User: The target is a minor capsid protein from Enterococcus hulanensis, possibly just one domain of it: MDFLDRLNDSINSIPNLPVKIKKGYLSEKESLAIYSLPGGRVTQRFYDGSKEETLNYEIGMKSEDGVKVETTLREISDFIENLAELKSRNGSFSFMNISIASKPFIGPTETQDWFVFLLEIQAKIITY

The starting design is a 63-residue minibinder: DKKLEKLERKFKILQNIAKFIIYLMRQFEQEGDEIYARWIKIMLEQFRKNAEEFIRMAEELLQ

This is the structural model for those sequences.
Amino acid sequence: MDFLDRLNDSINSIPNLPVKIKKGYLSEKESLAIYSLPGGRVTQRFYDGSKEETLNYEIGMKSEDGVKVETTLREISDFIENLAELKSRNGSFSFMNISIASKPFIGPTETQDWFVFLLEIQAKIITY
Amino acid sequence: DKKLEKLERKFKILQNIAKFIIYLMRQFEQEGDEIYARWIKIMLEQFRKNAEEFIRMAEELLQ
């Protein structure tokens, strides 16, 4: 199921994005990452064996430049709020909608020289 | 040599915190959202801690 790959491709198409989003965790350097959160569920099952489900993700950005972190996540948040369509390359999902579950907020840092902001999103899709 | 590099690094951190504080103050002035005031307080505390460390590191170089 290629939903997250297509979402990342779409986010990475944002003009002047300072760093590409990648699946996984924030690195030791400036990075932008997306990873799954708990609380996703099947909300409906259909006769053909397909299902409607919610998926929860967190997007984090880390940089020594706090303005860059806040503005980048705000731009991604705005982009996601206006995302109307996302197509699977292999027919594994149909897009229903995506929303901002939590506006950008300051995330935990272990050092004083990095800024981390976090953004929480929820997608609703049909998987086949 | 390496001690001076660490001091220069700390100065960069202070610059970045200060730039972010000023940015947040402008956002607070424009939008009035109390979240910016909360973030500013957090950043001011981080600035103070890094500034104290900078002074200690500079004093070490005098020895």

What does the site look like?

Expert: On the target, G66, V67, E70, T71 and R74 lie in helices, and F115 and F117 in strands. Loops supply E64, K103, P104, F105, I106, D113 and W114, so the site mixes hydrophobic surface with charged groups. The model cannot place the starting binder reliably. All the structures and binding effects here, however plausible, are computed and not measured.

User: The first round mutates the binder with I13V + I17Q. What happens?

Expert: Predicted affinity is about unchanged, so the starting design stays. In the binder's first helix, V13 rests against the target's D113, while Q17 only grazes Q112 and F115. These sparse contacts seem to offer little grip.

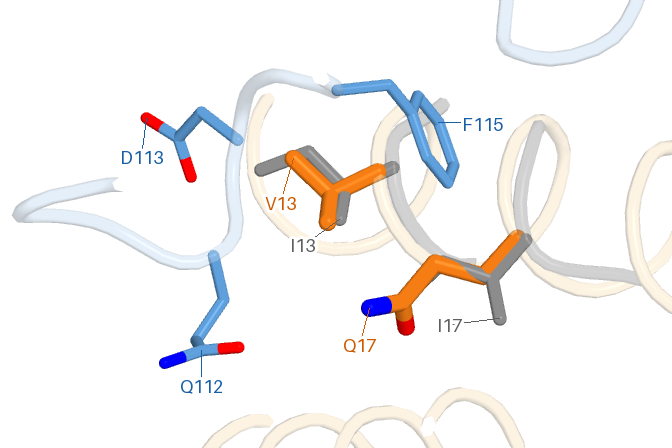
I13V + I17Q near the target's Q112, D113 and F115, with old side chains gray, new ones orange and target residues blue. These views use one predicted model apiece and draw its polar contacts as dashes; the text goes by what most predictions agree on, which may be fewer bonds.

User: What about Y23H + I35N?

Expert: This outperforms the start in silico and becomes the best design so far. The binder now has a defined position, with H23 in its first helix lying against the target's V67 and E70 and hydrogen bonding to E70. A compact ring that can donate a hydrogen bond suits that carboxylate. N35, in the second helix, makes no lasting contact, but the mutations come together, so neither earns sole credit.

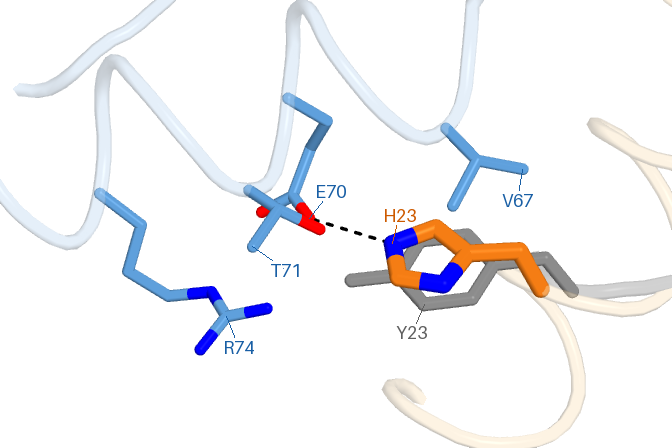
Y23H with the target's V67, E70, T71 and R74.

User: How does I13A + F20Y + Y36F compare?

Expert: It is far less likely to bind, by the model, which loses any reliable placement, so it is dropped. Beforehand, binder I13 touches the target's D113, F20 nestles among G66, V67, E70, F115 and F117, and Y36 hydrogen bonds to E70. The mutations shrink the first, add a hydroxyl to the second in largely nonpolar surroundings, and remove the hydrogen-bonding group from the third. Any of these could hurt.

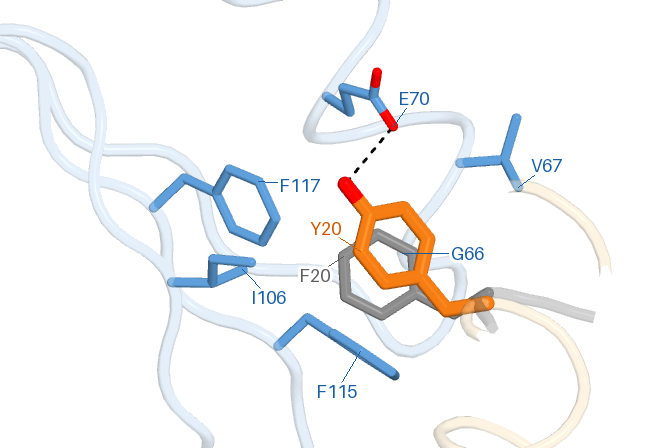
F20Y with the target's G66, V67, E70, I106, F115 and F117.

User: And W39N + E53I?

Expert: The pair is expected to reduce affinity and is discarded. In the binder's second helix, W39 covers the target's P104, F105, I106 and F117, while E53 just brushes Q112. Afterwards the binding position is uncertain. Losing the large indole surface may matter, but this round cannot separate that from E53I.

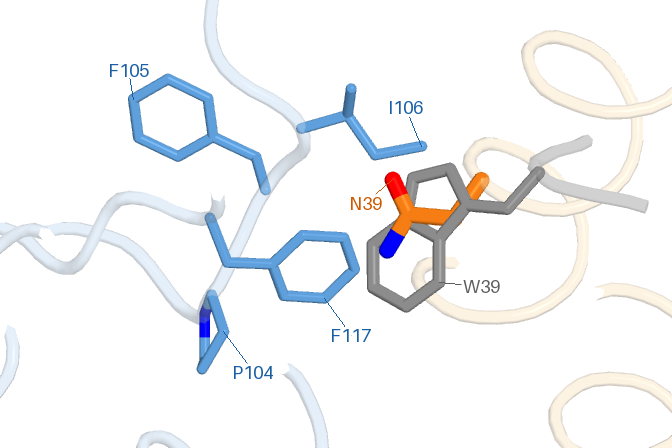
W39N with the target's P104, F105, I106 and F117.

User: What does I13S + H23K do?

Expert: Predicted affinity decreases sharply, and neither mutation is kept. Binder I13's contact with the target's D113 and H23's contacts with V67 and E70 give way to an unsettled complex. Lysine could in principle pair with E70, but a flexible chain may replace the ring poorly, and serine offers less surface than isoleucine.

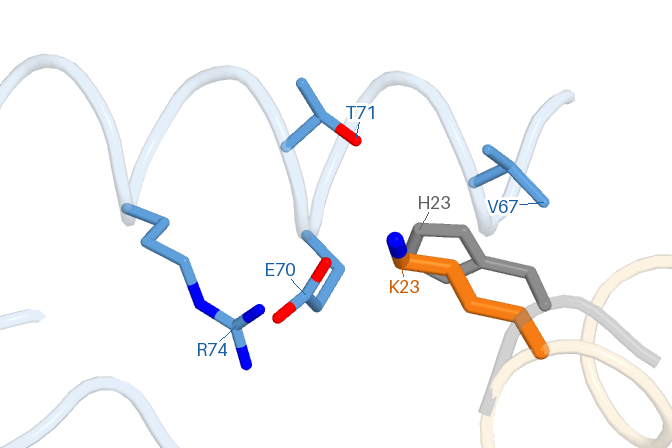
H23K with the target's V67, E70, T71 and R74.

User: Next is F20L + W39N. How does it fare?

Expert: It is more likely to bind, by the model, and is now the best design so far. Binder L20 keeps the target's G66, F115 and F117 but releases V67 and E70. N39 trades tryptophan's broad coverage for a hydrogen bond to the P104 backbone, still touching I106. Elsewhere, binder K10 hydrogen bonds to Q112, N16 meets F115 and L24 meets E70, while the R9 salt bridge to E64 and the Y36 hydrogen bond to E70 disappear. Two smaller side chains may let the helices settle differently. Since W39N also appears in round four, its effect seems to depend on the accompanying mutation.

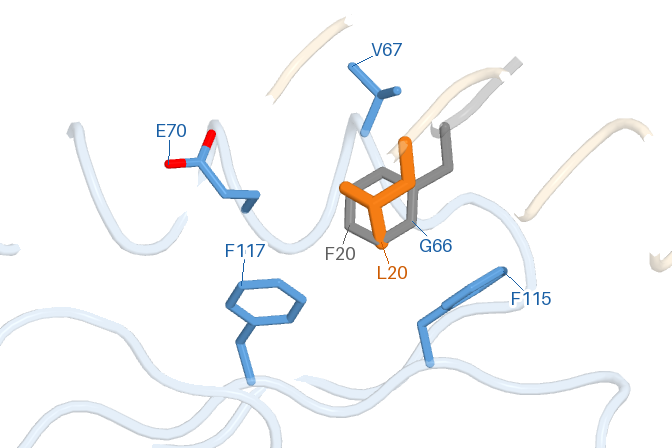
F20L with the target's G66, V67, E70, F115 and F117.

User: What comes of R9K + I13F?

Expert: It performs about equally in silico and is not adopted. Binder K9 preserves the salt bridge that R9 now makes with the target's D113. F13 keeps D113 and exchanges Q112 for F115, while K10 loses its hydrogen bond to Q112. The gain and loss may cancel.

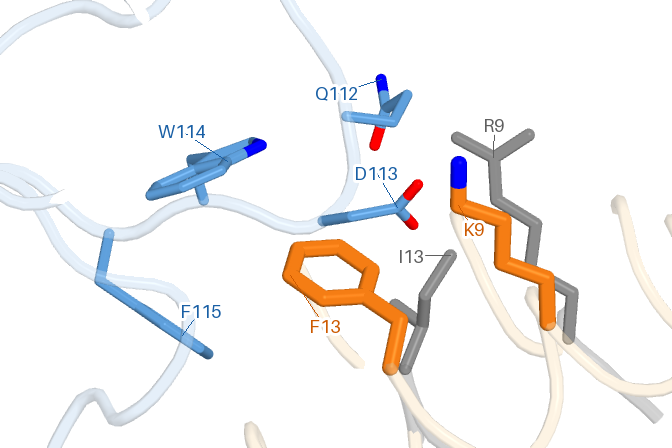
R9K + I13F with the target's Q112, D113, W114 and F115.

User: And R9Y + K10L?

Expert: Affinity is expected to hold steady, so the best design so far stands. Binder Y9 replaces the salt bridge to the target's D113 with a hydrogen bond and close contact. L10 lets go of Q112, but binder N50 hydrogen bonds to it, and N39 adds a hydrogen bond to the I106 backbone. These two positive charges appear replaceable.

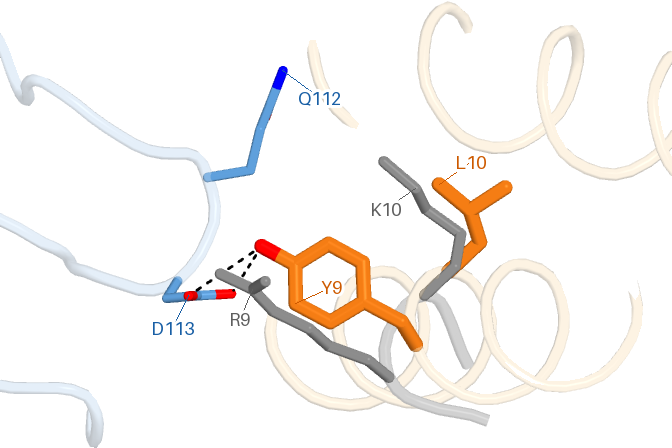
R9Y + K10L with the target's Q112 and D113.

User: What about I13F + N16A + I40A?

Expert: Predicted affinity increases, and all three carry forward. Binder F13 again moves from the target's Q112 to F115 while keeping D113, and A16 retains asparagine's contact with F115. Both present nonpolar surface to that aromatic ring. Position 40 has no stable target contact either way. Binder D33 gains a salt bridge with R74, and K10 loses its bond to Q112. I13F brings no gain alongside R9K, so the benefit may need one or both alanines.

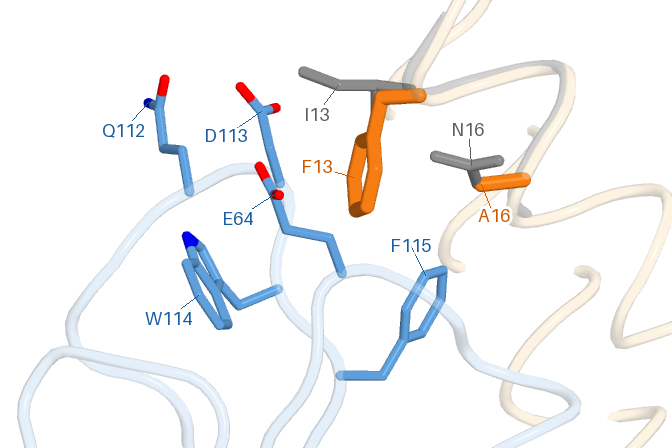
I13F + N16A with the target's E64, Q112, D113, W114 and F115.

User: Does R9K + F11A change anything?

Expert: By the model, it is about as likely to bind, and it is left out. Binder position 9 now only skims the target's D113, whether arginine or lysine, and position 11 stays out of the interface. That fits the flat result.

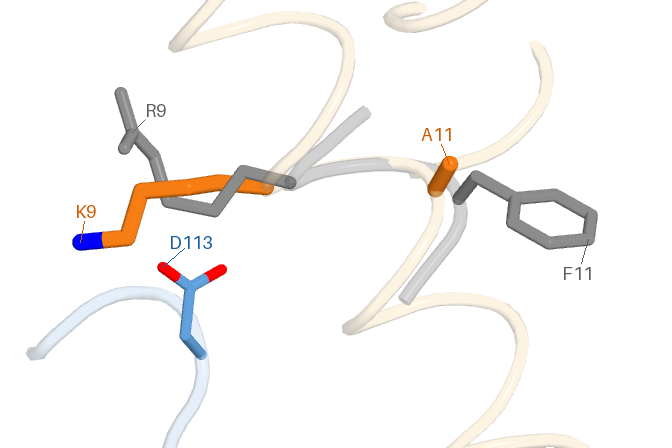
R9K + F11A with the target's D113.

User: How about A37K + M43A + E45K?

Expert: This underperforms in silico and is set aside. In the binder's second helix, M43 leans on the target's I106 and F115, whereas A43 scarcely reaches I106. Positions 37 and 45 make no persistent contact before or after. Binder N39 gains a hydrogen bond to the I106 backbone, but D33 loses its salt bridge to R74, and N35 loses a hydrogen bond it has by now formed with R74. The added positive charge might disturb this region indirectly.

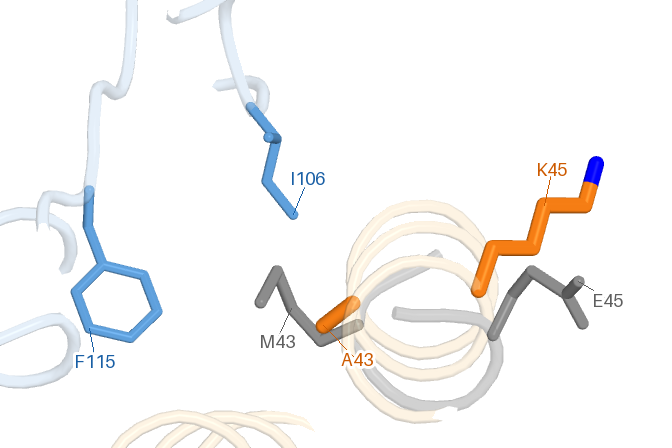
M43A + E45K with the target's I106 and F115.

User: And Q27L + M43A?

Expert: Predicted affinity stays roughly level, and neither is retained. Binder A43 again gives up most of methionine's contact, N39 gains the same backbone bond, and D33 and N35 lose their links to the target's R74. However, L27 lies against R74, which Q27 does not engage. That may compensate, or the previous round's decline may owe more to its lysines.

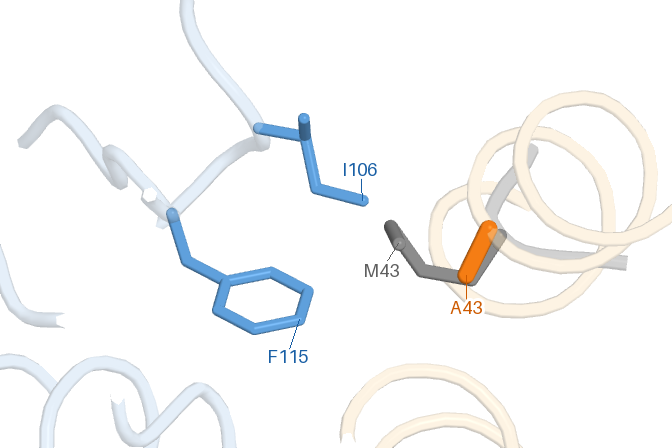
M43A with the target's I106 and F115.

User: What happens with F13R + N35L?

Expert: These mutations are expected to reduce affinity and are not kept. Binder R13 still touches the target's D113 and F115, and adds contact with Q112 and hydrogen bonds to the Q112 and W114 backbones. K10 also regains Q112. L35 stays against K103 but cannot make asparagine's hydrogen bonds to R74 and the P104 backbone, and the D33 salt bridge to R74 goes too. Those losses may outweigh the gains, though arginine could carry its own cost.

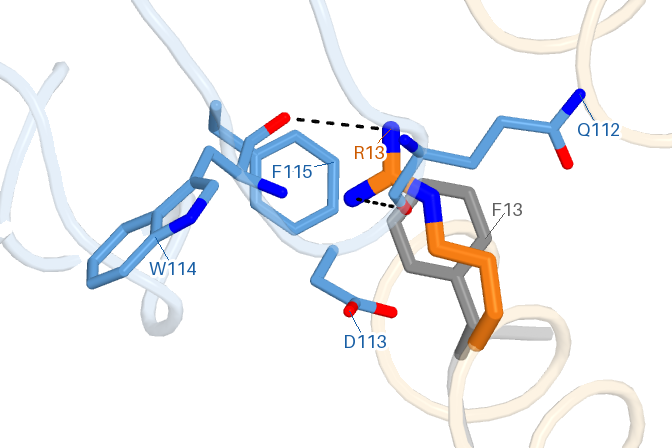
F13R with the target's Q112, D113, W114 and F115.

User: What of H23L + D33N + N39S?

Expert: The variant is much less likely to bind, by the model, and is rejected, with no dependable binding position left. Leucine cannot make binder H23's hydrogen bond to the target's E70. Asparagine removes the charge that D33, in the binder's loop, uses for salt bridges with R74 and K103. Serine may be too short to reach the P104 backbone and I106 as N39 does. Which change matters most is unresolved.

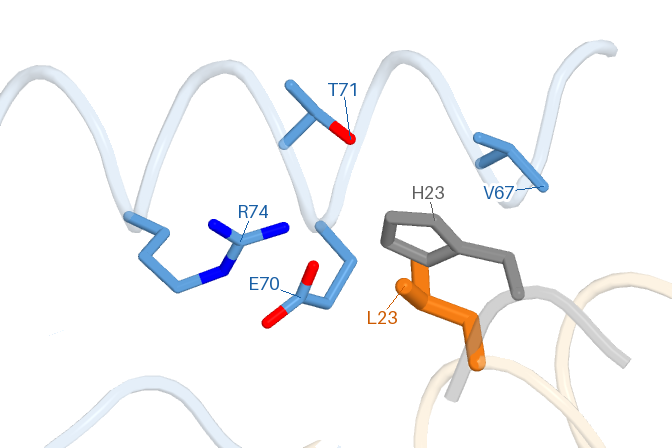
H23L with the target's V67, E70, T71 and R74.

User: And L7F + Q46M?

Expert: The result is a near tie in silico, so the best design so far remains. Neither binder position, one in each helix, holds on to the target before or after mutation.

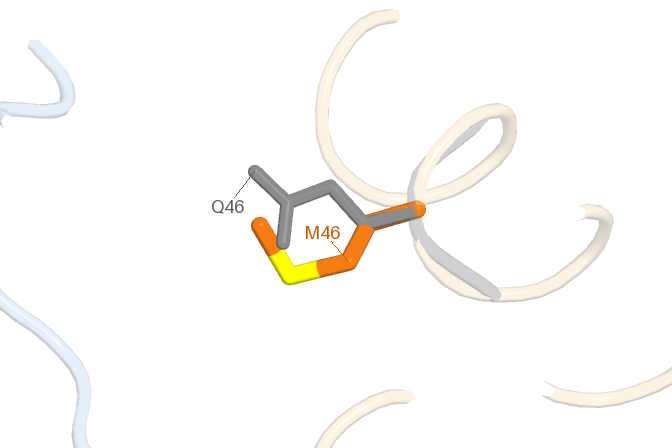
Q46M, with no target residue close enough to be drawn.

User: What about K41E + M43A?

Expert: Little change in affinity is expected, and the pair is not taken up. Binder position 41 stays clear of the target, and A43 again loses F115 and keeps only a faint touch on I106. With a second variant tolerating alanine, methionine's contacts look dispensable.

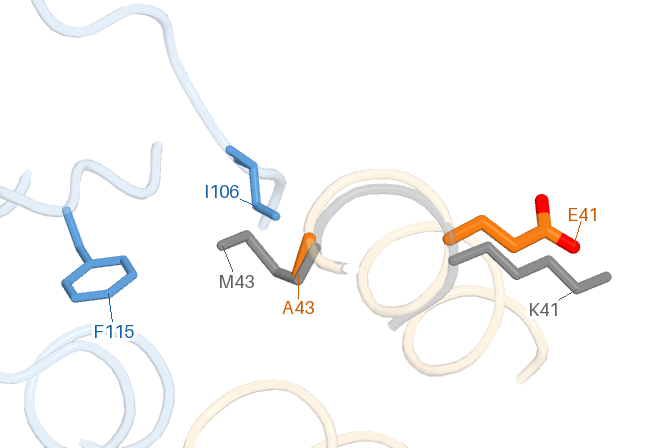
K41E + M43A with the target's I106 and F115.

User: Which design is best overall, and what does this target want?

Expert: The best comes from round nine and carries I13F + N16A + F20L + Y23H + I35N + W39N + I40A. It far outperforms the start in silico, with a confidently modelled interface. Its sequence is: DKKLEKLERKFKFLQAIAKLIIHLMRQFEQEGDENYARNAKIMLEQFRKNAEEFIRMAEELLQ

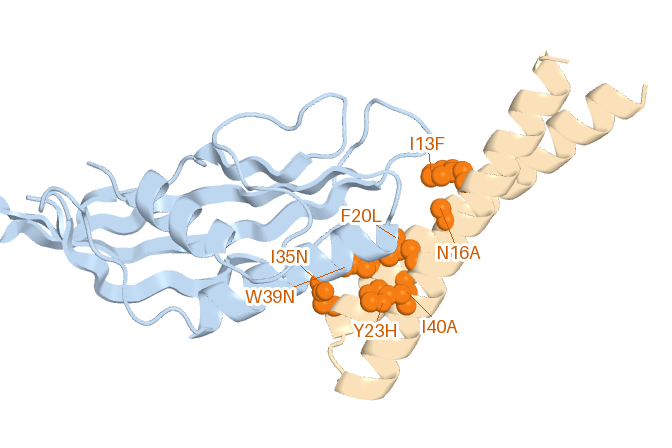
The whole final complex, with the target pale blue, the binder pale orange and side chains that differ from the start as orange spheres.

The predictions favor nonpolar side chains along the binder's first helix, with F13, A16, I17 and L20 around the target's F115, and L20 also reaching G66 and F117. Beside them, they favor a hydrogen-bonding ring, H23, at the target's V67 and E70, with binder L24 and Y36 also resting on E70.

From the binder's loop and second helix, they favor an acid, D33, between the target's R74 and K103, and small amides, N35 and N39, that hydrogen bond to the P104 backbone, with N35 also bonding to R74. Binder I42 and M43 cover I106, although position 43 can tolerate alanine, and positions 7, 9, 11, 41 and 46 appear permissive.

The predictions disfavor variants that replace H23 with lysine or leucine, strip the polar interactions of D33, N35 or N39, put alanine, serine or arginine at 13, or add lysines at 37 and 45. Each of these comes with other mutations, so the individual cautions remain inferences.